Mutating a minibinder against a DC-UbP/UBTD2 domain protein

The target was the DC-UbP/UBTD2 N-terminal domain-containing protein from the CS clade.

Target sequence: MGCASSTPVEEGTTGSNPFDALPAKEKPTKQYARPKWKSQEPMTLSQLQKKREEFWDTQPHYGGDRNIWDALKAACEADQETAKLLIESAGIIVAAHDMTVCYDERGAKYELPKYVLSEPVNLAKDQ

Starting binder: MSEEEELSKEILRIIIRRLIRIALRLYIIVQKLAKSKSKKEYKEIEKEIKRILKALKKAFKRARQ

Predicted structure:
Amino acid sequence: MGCASSTPVEEGTTGSNPFDALPAKEKPTKQYARPKWKSQEPMTLSQLQKKREEFWDTQPHYGGDRNIWDALKAACEADQETAKLLIESAGIIVAAHDMTVCYDERGAKYELPKYVLSEPVNLAKDQ
Amino acid sequence: MSEEEELSKEILRIIIRRLIRIALRLYIIVQKLAKSKSKKEYKEIEKEIKRILKALKKAFKRARQ
Repeated sequence: MGCASSTPVEEGTTGSNPFDALPAKEKPTKQYARPKWKSQEPMTLSQLQKKREEFWDTQPHYGGDRNIWDALKAACEADQETAKLLIESAGIIVAAHDMTVCYDERGAKYELPKYVLSEPVNLAKDQ
Repeated sequence: MSEEEELSKEILRIIIRRLIRIALRLYIIVQKLAKSKSKKEYKEIEKEIKRILKALKKAFKRARQ
């Protein structure tokens, strides 16, 4: 269908980040969409937050750049517009439309589980 | 277009990129503070650093030209 190619194209490149040249053609509205997922066992927000902190505390021990991990955590905790700014400022390349696969400018791969990116659709109420 | 101008632009791009990384780290620190203390002042500093990041990214784009 055609469309709306009302591209904000006059800004095809986000010139502050040399790695951003690749996604210039796509609409940026959903490029950093958060995934929708369902937990196998219902969990509360408190349990989710504990699981998230464990991930962020342990993953840097297995590799990757500490500064990149810090930026990814900040982006996950921010709104979508701010997350995009942080990702681009850090030189992070998002390889999946839902942010689950990212690379730094040296090519190191950072995989983010869905639970640090969004709440599951079956989130249980805290008691 | 001279070689001196190209070198000057390259040096400028390196400097701006380093400033972007510094501002990013400051933003992350202030974001944590704004969350933990819930103070209006920290949220205002957070917004200002975000403005600086946007301005630096725009300057970087010009230096690429």

All structures and effects described here were computed predictions, unverified by experiment.

The first variant was R21M/Y27S/R64S. On binder helix 1, R21 had contacted target S89 and A90 and formed a salt bridge with E105, while Y27 lay against target T82 and L86. R64, on helix 2, had no steady partner. The predicted effect on binding, judged against the starting design, was a large reduction. No reliable pose emerged, possibly because polar contacts and aromatic packing were removed together.

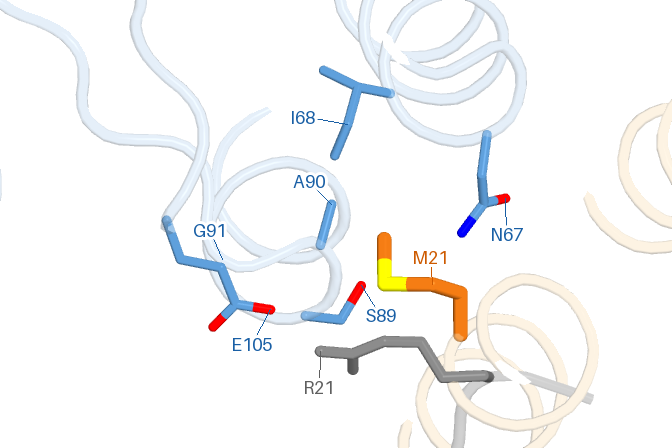
R21M near target N67, I68, S89, A90, G91 and E105, with the old side chain gray, the new one orange and target residues blue. In every panel, a dashed line is a polar contact in that particular model; the text goes by what most predictions agree on, which may be fewer bonds.

L53V shortened a helix 2 leucine that rested on target L85. It was flagged as probably far looser than the starting design. The binder could not be placed with confidence, suggesting that this hydrophobic contact needed leucine's reach or shape.

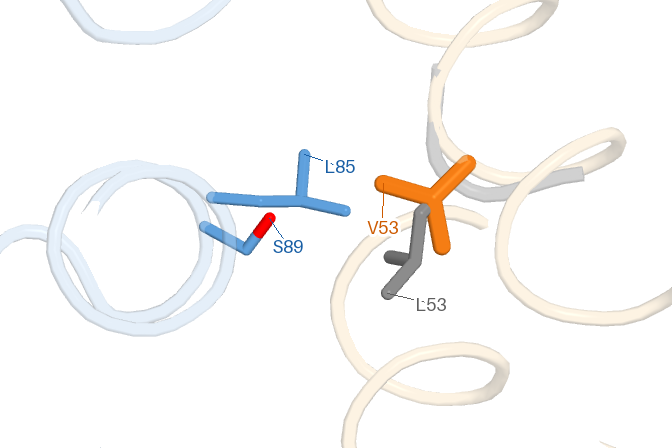
L53V overlaid on the earlier pose, with target L85 and S89.

E10R reversed a charge on helix 1, at a position without lasting target contact. The computed verdict was greatly improved binding, and this variant became the incumbent. R10 had no steady partner either, though binder Q31 gained a hydrogen bond to the backbone of target A74. The contacts did not explain how the mutation produced such a gain.

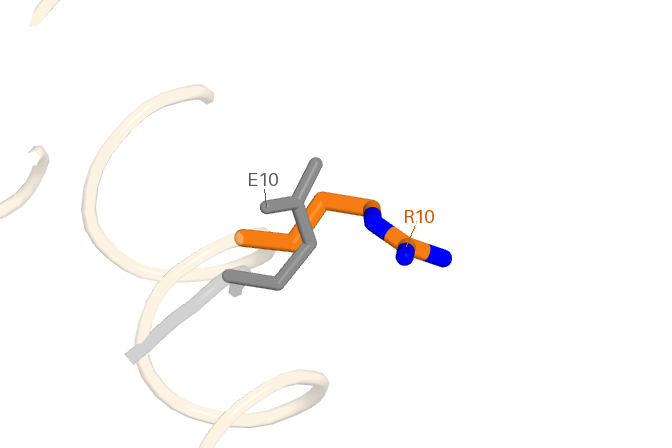
E10R, with no target residue close enough to draw.

Next came L24M/L53F/K57V. Binder L24 had touched target L86 and A90, L53 had touched target L85, and K57 had paired with target E88. The set was predicted to hurt binding badly. The pose became uncertain, perhaps because two hydrophobic contacts were reshaped while a salt bridge was removed.

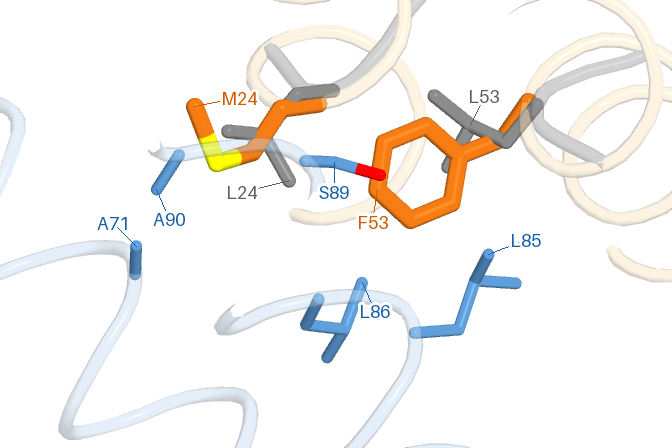
L24M and L53F overlaid on the earlier pose, with target A71, L85, L86, S89 and A90.

K50Q replaced a helix 2 lysine that hydrogen-bonded to target T82 and lay along T82 and L85. The variant was predicted to bind far more weakly than the incumbent. No dependable pose was found. Glutamine can also donate hydrogen bonds, so lysine's length or charge probably mattered.

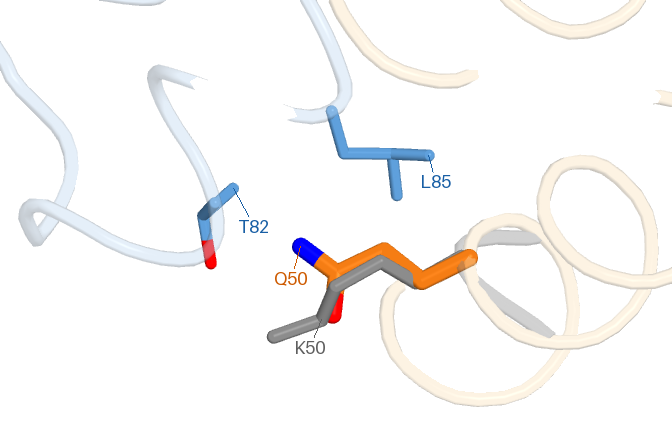
K50Q overlaid on the earlier pose, with target T82 and L85.

E3P altered the beginning of helix 1, where the binder made no steady target contact. It was expected to leave the complex about as stable, and was not kept. P3 also found no partner. Proline is often tolerated in a helix's first turn, which may explain the neutral result.

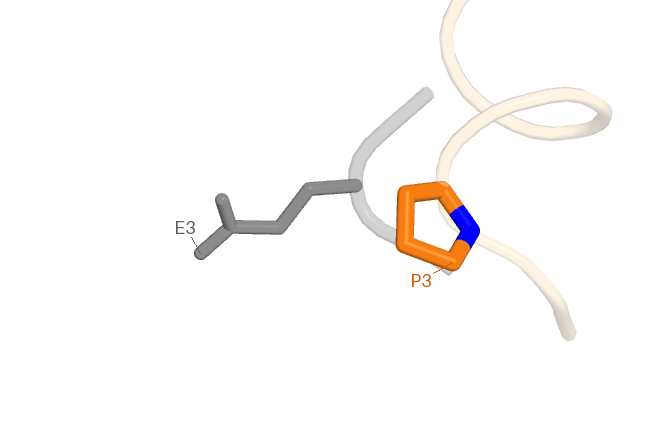
E3P, with no target residue close enough to draw.

L24Q/I28H/K54R changed binder residues that had touched target L86 and A90, D70, and L85, respectively. The modelled effect on binding, relative to the incumbent, was a large reduction. The binder had no convincing placement. A polar glutamine facing hydrophobic target residues was a plausible cause, though it was not tested alone.

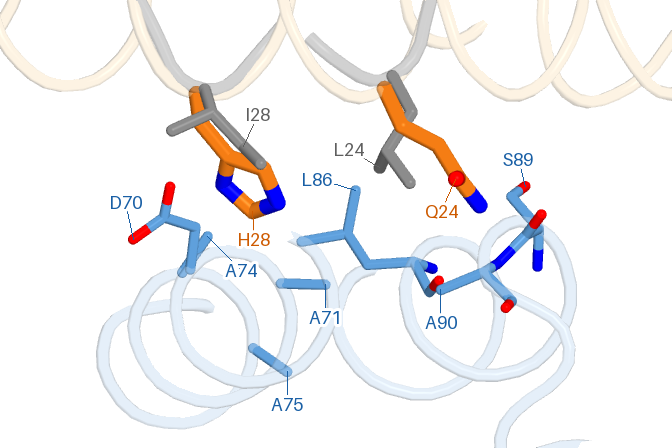
L24Q and I28H overlaid on the earlier pose, with target D70, A71, A74, A75, L86, S89 and A90.

L24I/K54R/F60R again changed binder L24, against target L86 and A90, and binder K54, against target L85. F60 on helix 2 had lacked a steady partner. The variant registered as probably tighter and became the incumbent, with E10R retained.

I24 touched target L86, S89 and A90, and R54 stayed on target L85. R60 leaned on target S89 and hydrogen-bonded to the backbone of E88 and S89. Binder R64 took over the salt bridge to target E105 from R21, which now touched target N67, and binder I28 replaced Q31 against target A74. Arginine suits exposed backbone carbonyls near a helix end, so R60 may have helped, but the credit could not be divided.

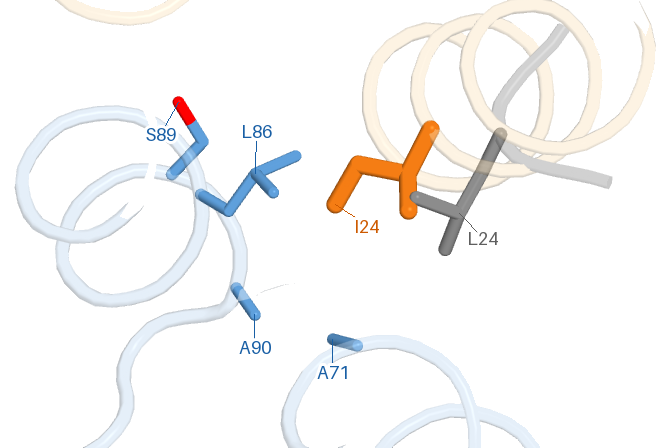
L24I with target A71, L86, S89 and A90.

I28F/R54E/K57L followed. Binder I28 had touched target D70 and A74, R54 had touched target L85, and K57 had lain on target E88 and S89, pairing with the E88 charge. The predicted verdict was sharply reduced binding. F28 met target D70 and K73, while E54 and L57 kept their predecessors' packing partners, and binder R60 no longer leaned on target S89. Losing the salt bridge and adding negative charge near an acidic surface may both have contributed.

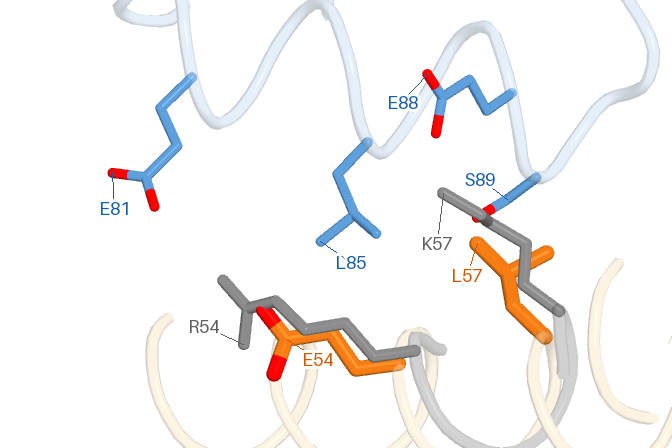
K57L and R54E with target E81, L85, E88 and S89.

The next variant was R21Q/R25N/Y27S, all on helix 1. R21 had touched target N67, R25 had hydrogen-bonded to it, and Y27 had covered target T82 and L86. In the model, the set hurt binding severely. Q21 stayed on target N67, but N25 only grazed target D70, S27 only grazed target L86, and binder R17 sat near the like-charged target R106. The shorter side chains probably could not span the gap.

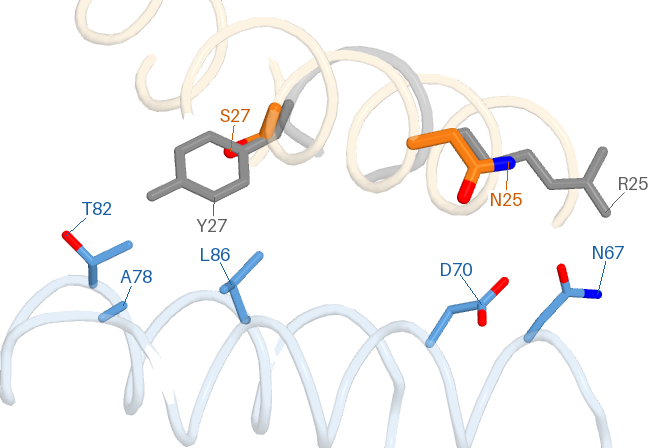
Y27S and R25N with target N67, D70, A78, T82 and L86.

R25H/K35V/L53T changed the binder's hydrogen-bond partner for target N67, a lysine brushing target E77, and a leucine on target L85. The variant would presumably bind much more weakly than the incumbent. H25 and T53 kept those contacts, V35 had none, and binder K57 came off target S89. These modest changes explained little, although threonine shares the short, branched shape of the valine tried earlier at position 53.

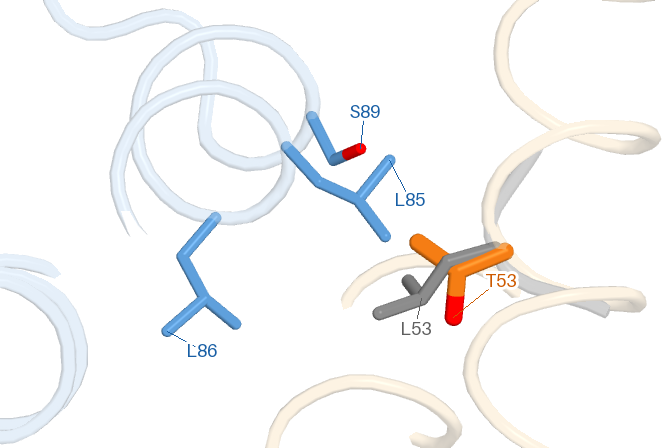
L53T with target L85, L86 and S89.

L33G/K58D/A63L spanned both binder helices, at positions without steady target contacts. It was expected to weaken the complex greatly. The new residues also lacked partners, but the pose shifted: binder R25 paired with target D70, and binder K57 left target S89. Glycine and aspartate are poor helix formers and may have disturbed the fold.

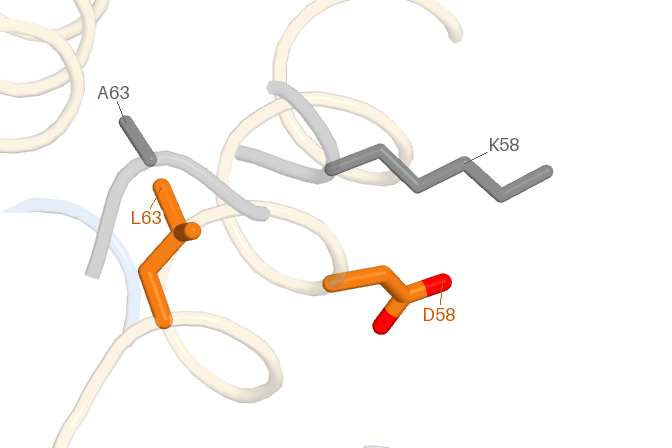
K58D and A63L, with no target residue close enough to draw.

A34V/S38G/A55S altered binder helix 1, the loop and helix 2, again at sites with no lasting target contact. The computed effect on binding, judged against the incumbent, was about neutral, and the mutations were dropped. None gained a partner, and binder R60 stopped leaning on target S89 at little apparent cost.

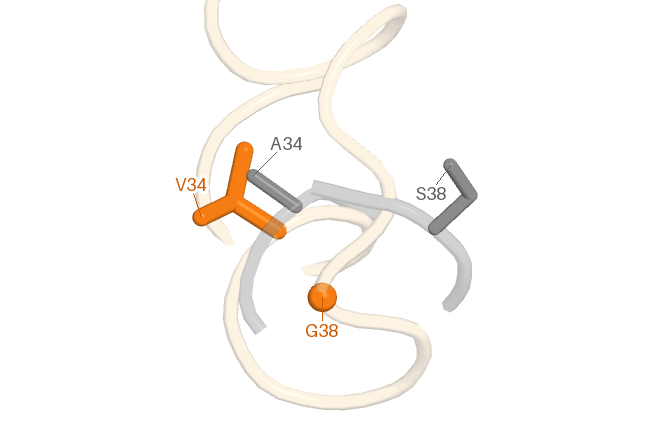
A34V and S38G, with no target residue close enough to draw.

R21F replaced the helix 1 arginine resting on target N67. It was flagged as probably looser than the incumbent. F21 touched target N67, I68 and A90, binder I24 traded target S89 for A71, and binder R25 paired with target D70. The broader contacts did not explain the decline, though the lost positive charge may have mattered.

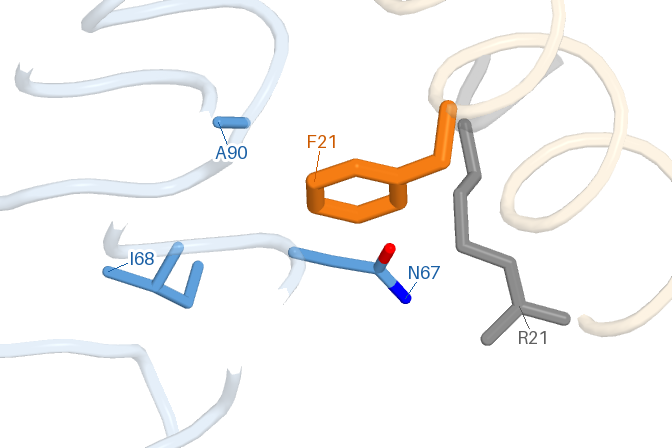
R21F with target N67, I68 and A90.

R17K/R21Y/R60L removed three binder arginines. R17 had grazed target E105, R21 had touched target N67, and R60 had bonded to the backbone of target E88 and S89. The modelled verdict was essentially unchanged binding, so the incumbent stayed. K17 formed a salt bridge with target E105, and Y21 lay against target N67, I68 and A90, hydrogen-bonding to the A90 backbone. L60 lost contact, so gains and losses may have cancelled.

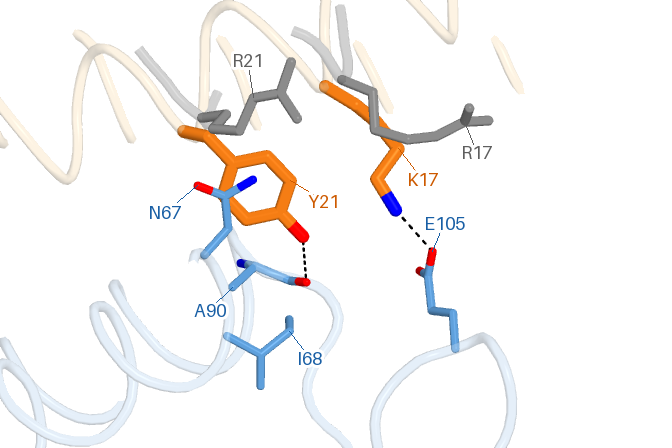
R21Y and R17K with target N67, I68, A90 and E105.

Then came Y27W/K35I/L53I. Binder Y27 had covered target T82 and L86, K35 had brushed target E77, and L53 had rested on target L85. The combination was predicted to hurt binding greatly. No trustworthy pose remained. Tryptophan may have been too bulky, or isoleucine poorly shaped for the leucine site.

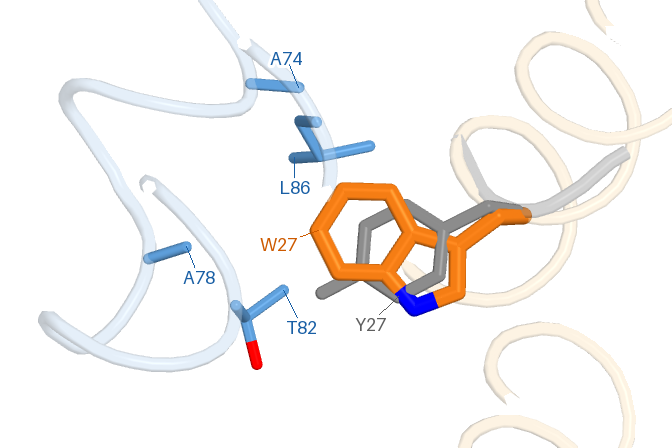
Y27W overlaid on the earlier pose, with target A74, A78, T82 and L86.

I20M/Y27S/I28L changed helix 1 residues that had touched target S89, T82 and L86, and D70 and A74, respectively. The variant was expected to show far weaker binding than the incumbent. M20 kept target S89, L28 met target K73 and A74, and S27 scarcely reached target L86. Binder K32 also sat near the like-charged target K73. Loss of the tyrosine ring was again a likely contributor.

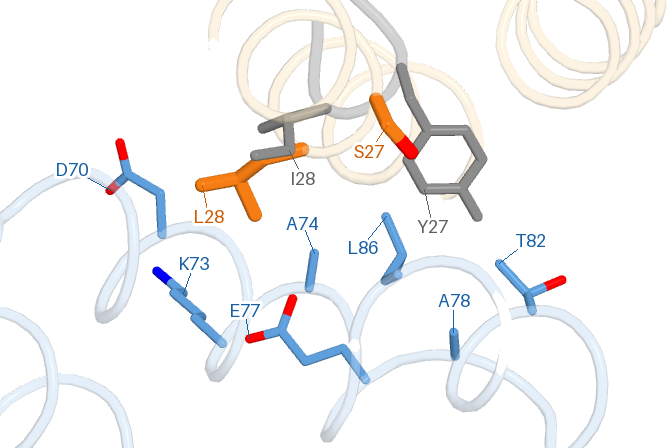
I28L and Y27S with target D70, K73, A74, E77, A78, T82 and L86.

R21F/I45M/K61W changed the arginine on target N67 along with two helix 2 residues lacking steady target contacts. It was expected to strengthen the complex, and became the incumbent. F21 again touched target N67, I68 and A90, and binder I24 left target S89, while M45 and W61 found no partners. Since R21F alone had fared worse, one or both companions evidently made the difference, in a way the contacts did not explain.

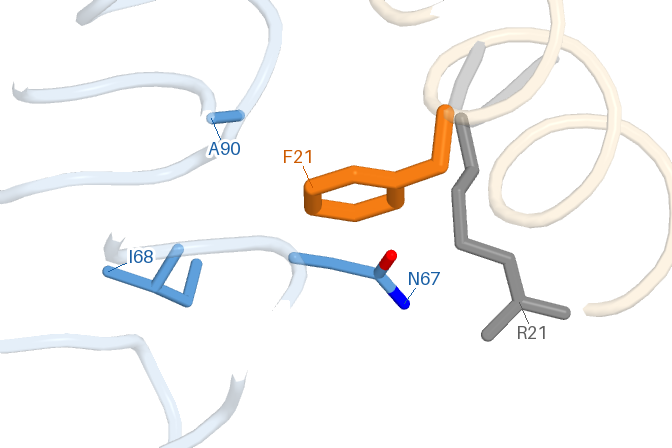
R21F with target N67, I68 and A90.

The best design overall carried E10R/R21F/L24I/I45M/K54R/F60R/K61W. It had a confidently modelled interface and was predicted to bind far better than the starting design.

Final binder: MSEEEELSKRILRIIIRRLIFIAIRLYIIVQKLAKSKSKKEYKEMEKEIKRILRALKKARWRARQ

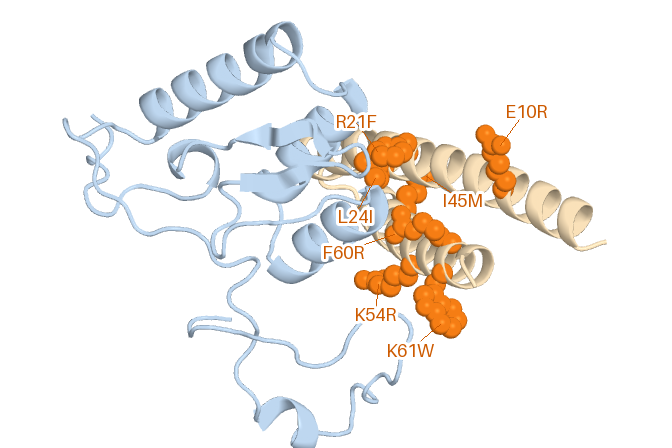
The final complex, with the target pale blue, the binder pale orange and side chains that differ from the start as orange spheres.

The predictions favored a hydrophobic center against this target. On binder helix 1, this meant I20 on target S89, an aliphatic I24 on target A71, L86 and A90, the Y27 ring on target T82 and L86, and I28 on target D70 and A74. On helix 2, single mutations supported leucine at 53 against target L85 and lysine at 50 against target T82 and L85. An aromatic residue at binder position 21 fitted against target N67, I68 and A90, but was favored only in combination.

Around that center, the predictions favored long, positive side chains: R17 and R64 for target E105, R25 for target N67 and D70, R54 along target L85, K57 for target E88, and R60 for the backbone of target E88 and S89. They disfavored valine at binder position 53 and glutamine at 50. On the weaker evidence of combined mutations, they also disfavored serine at 27, a polar residue at 24, replacing I28, removing the positive charges at 54 and 57, and placing poor helix formers within the helices.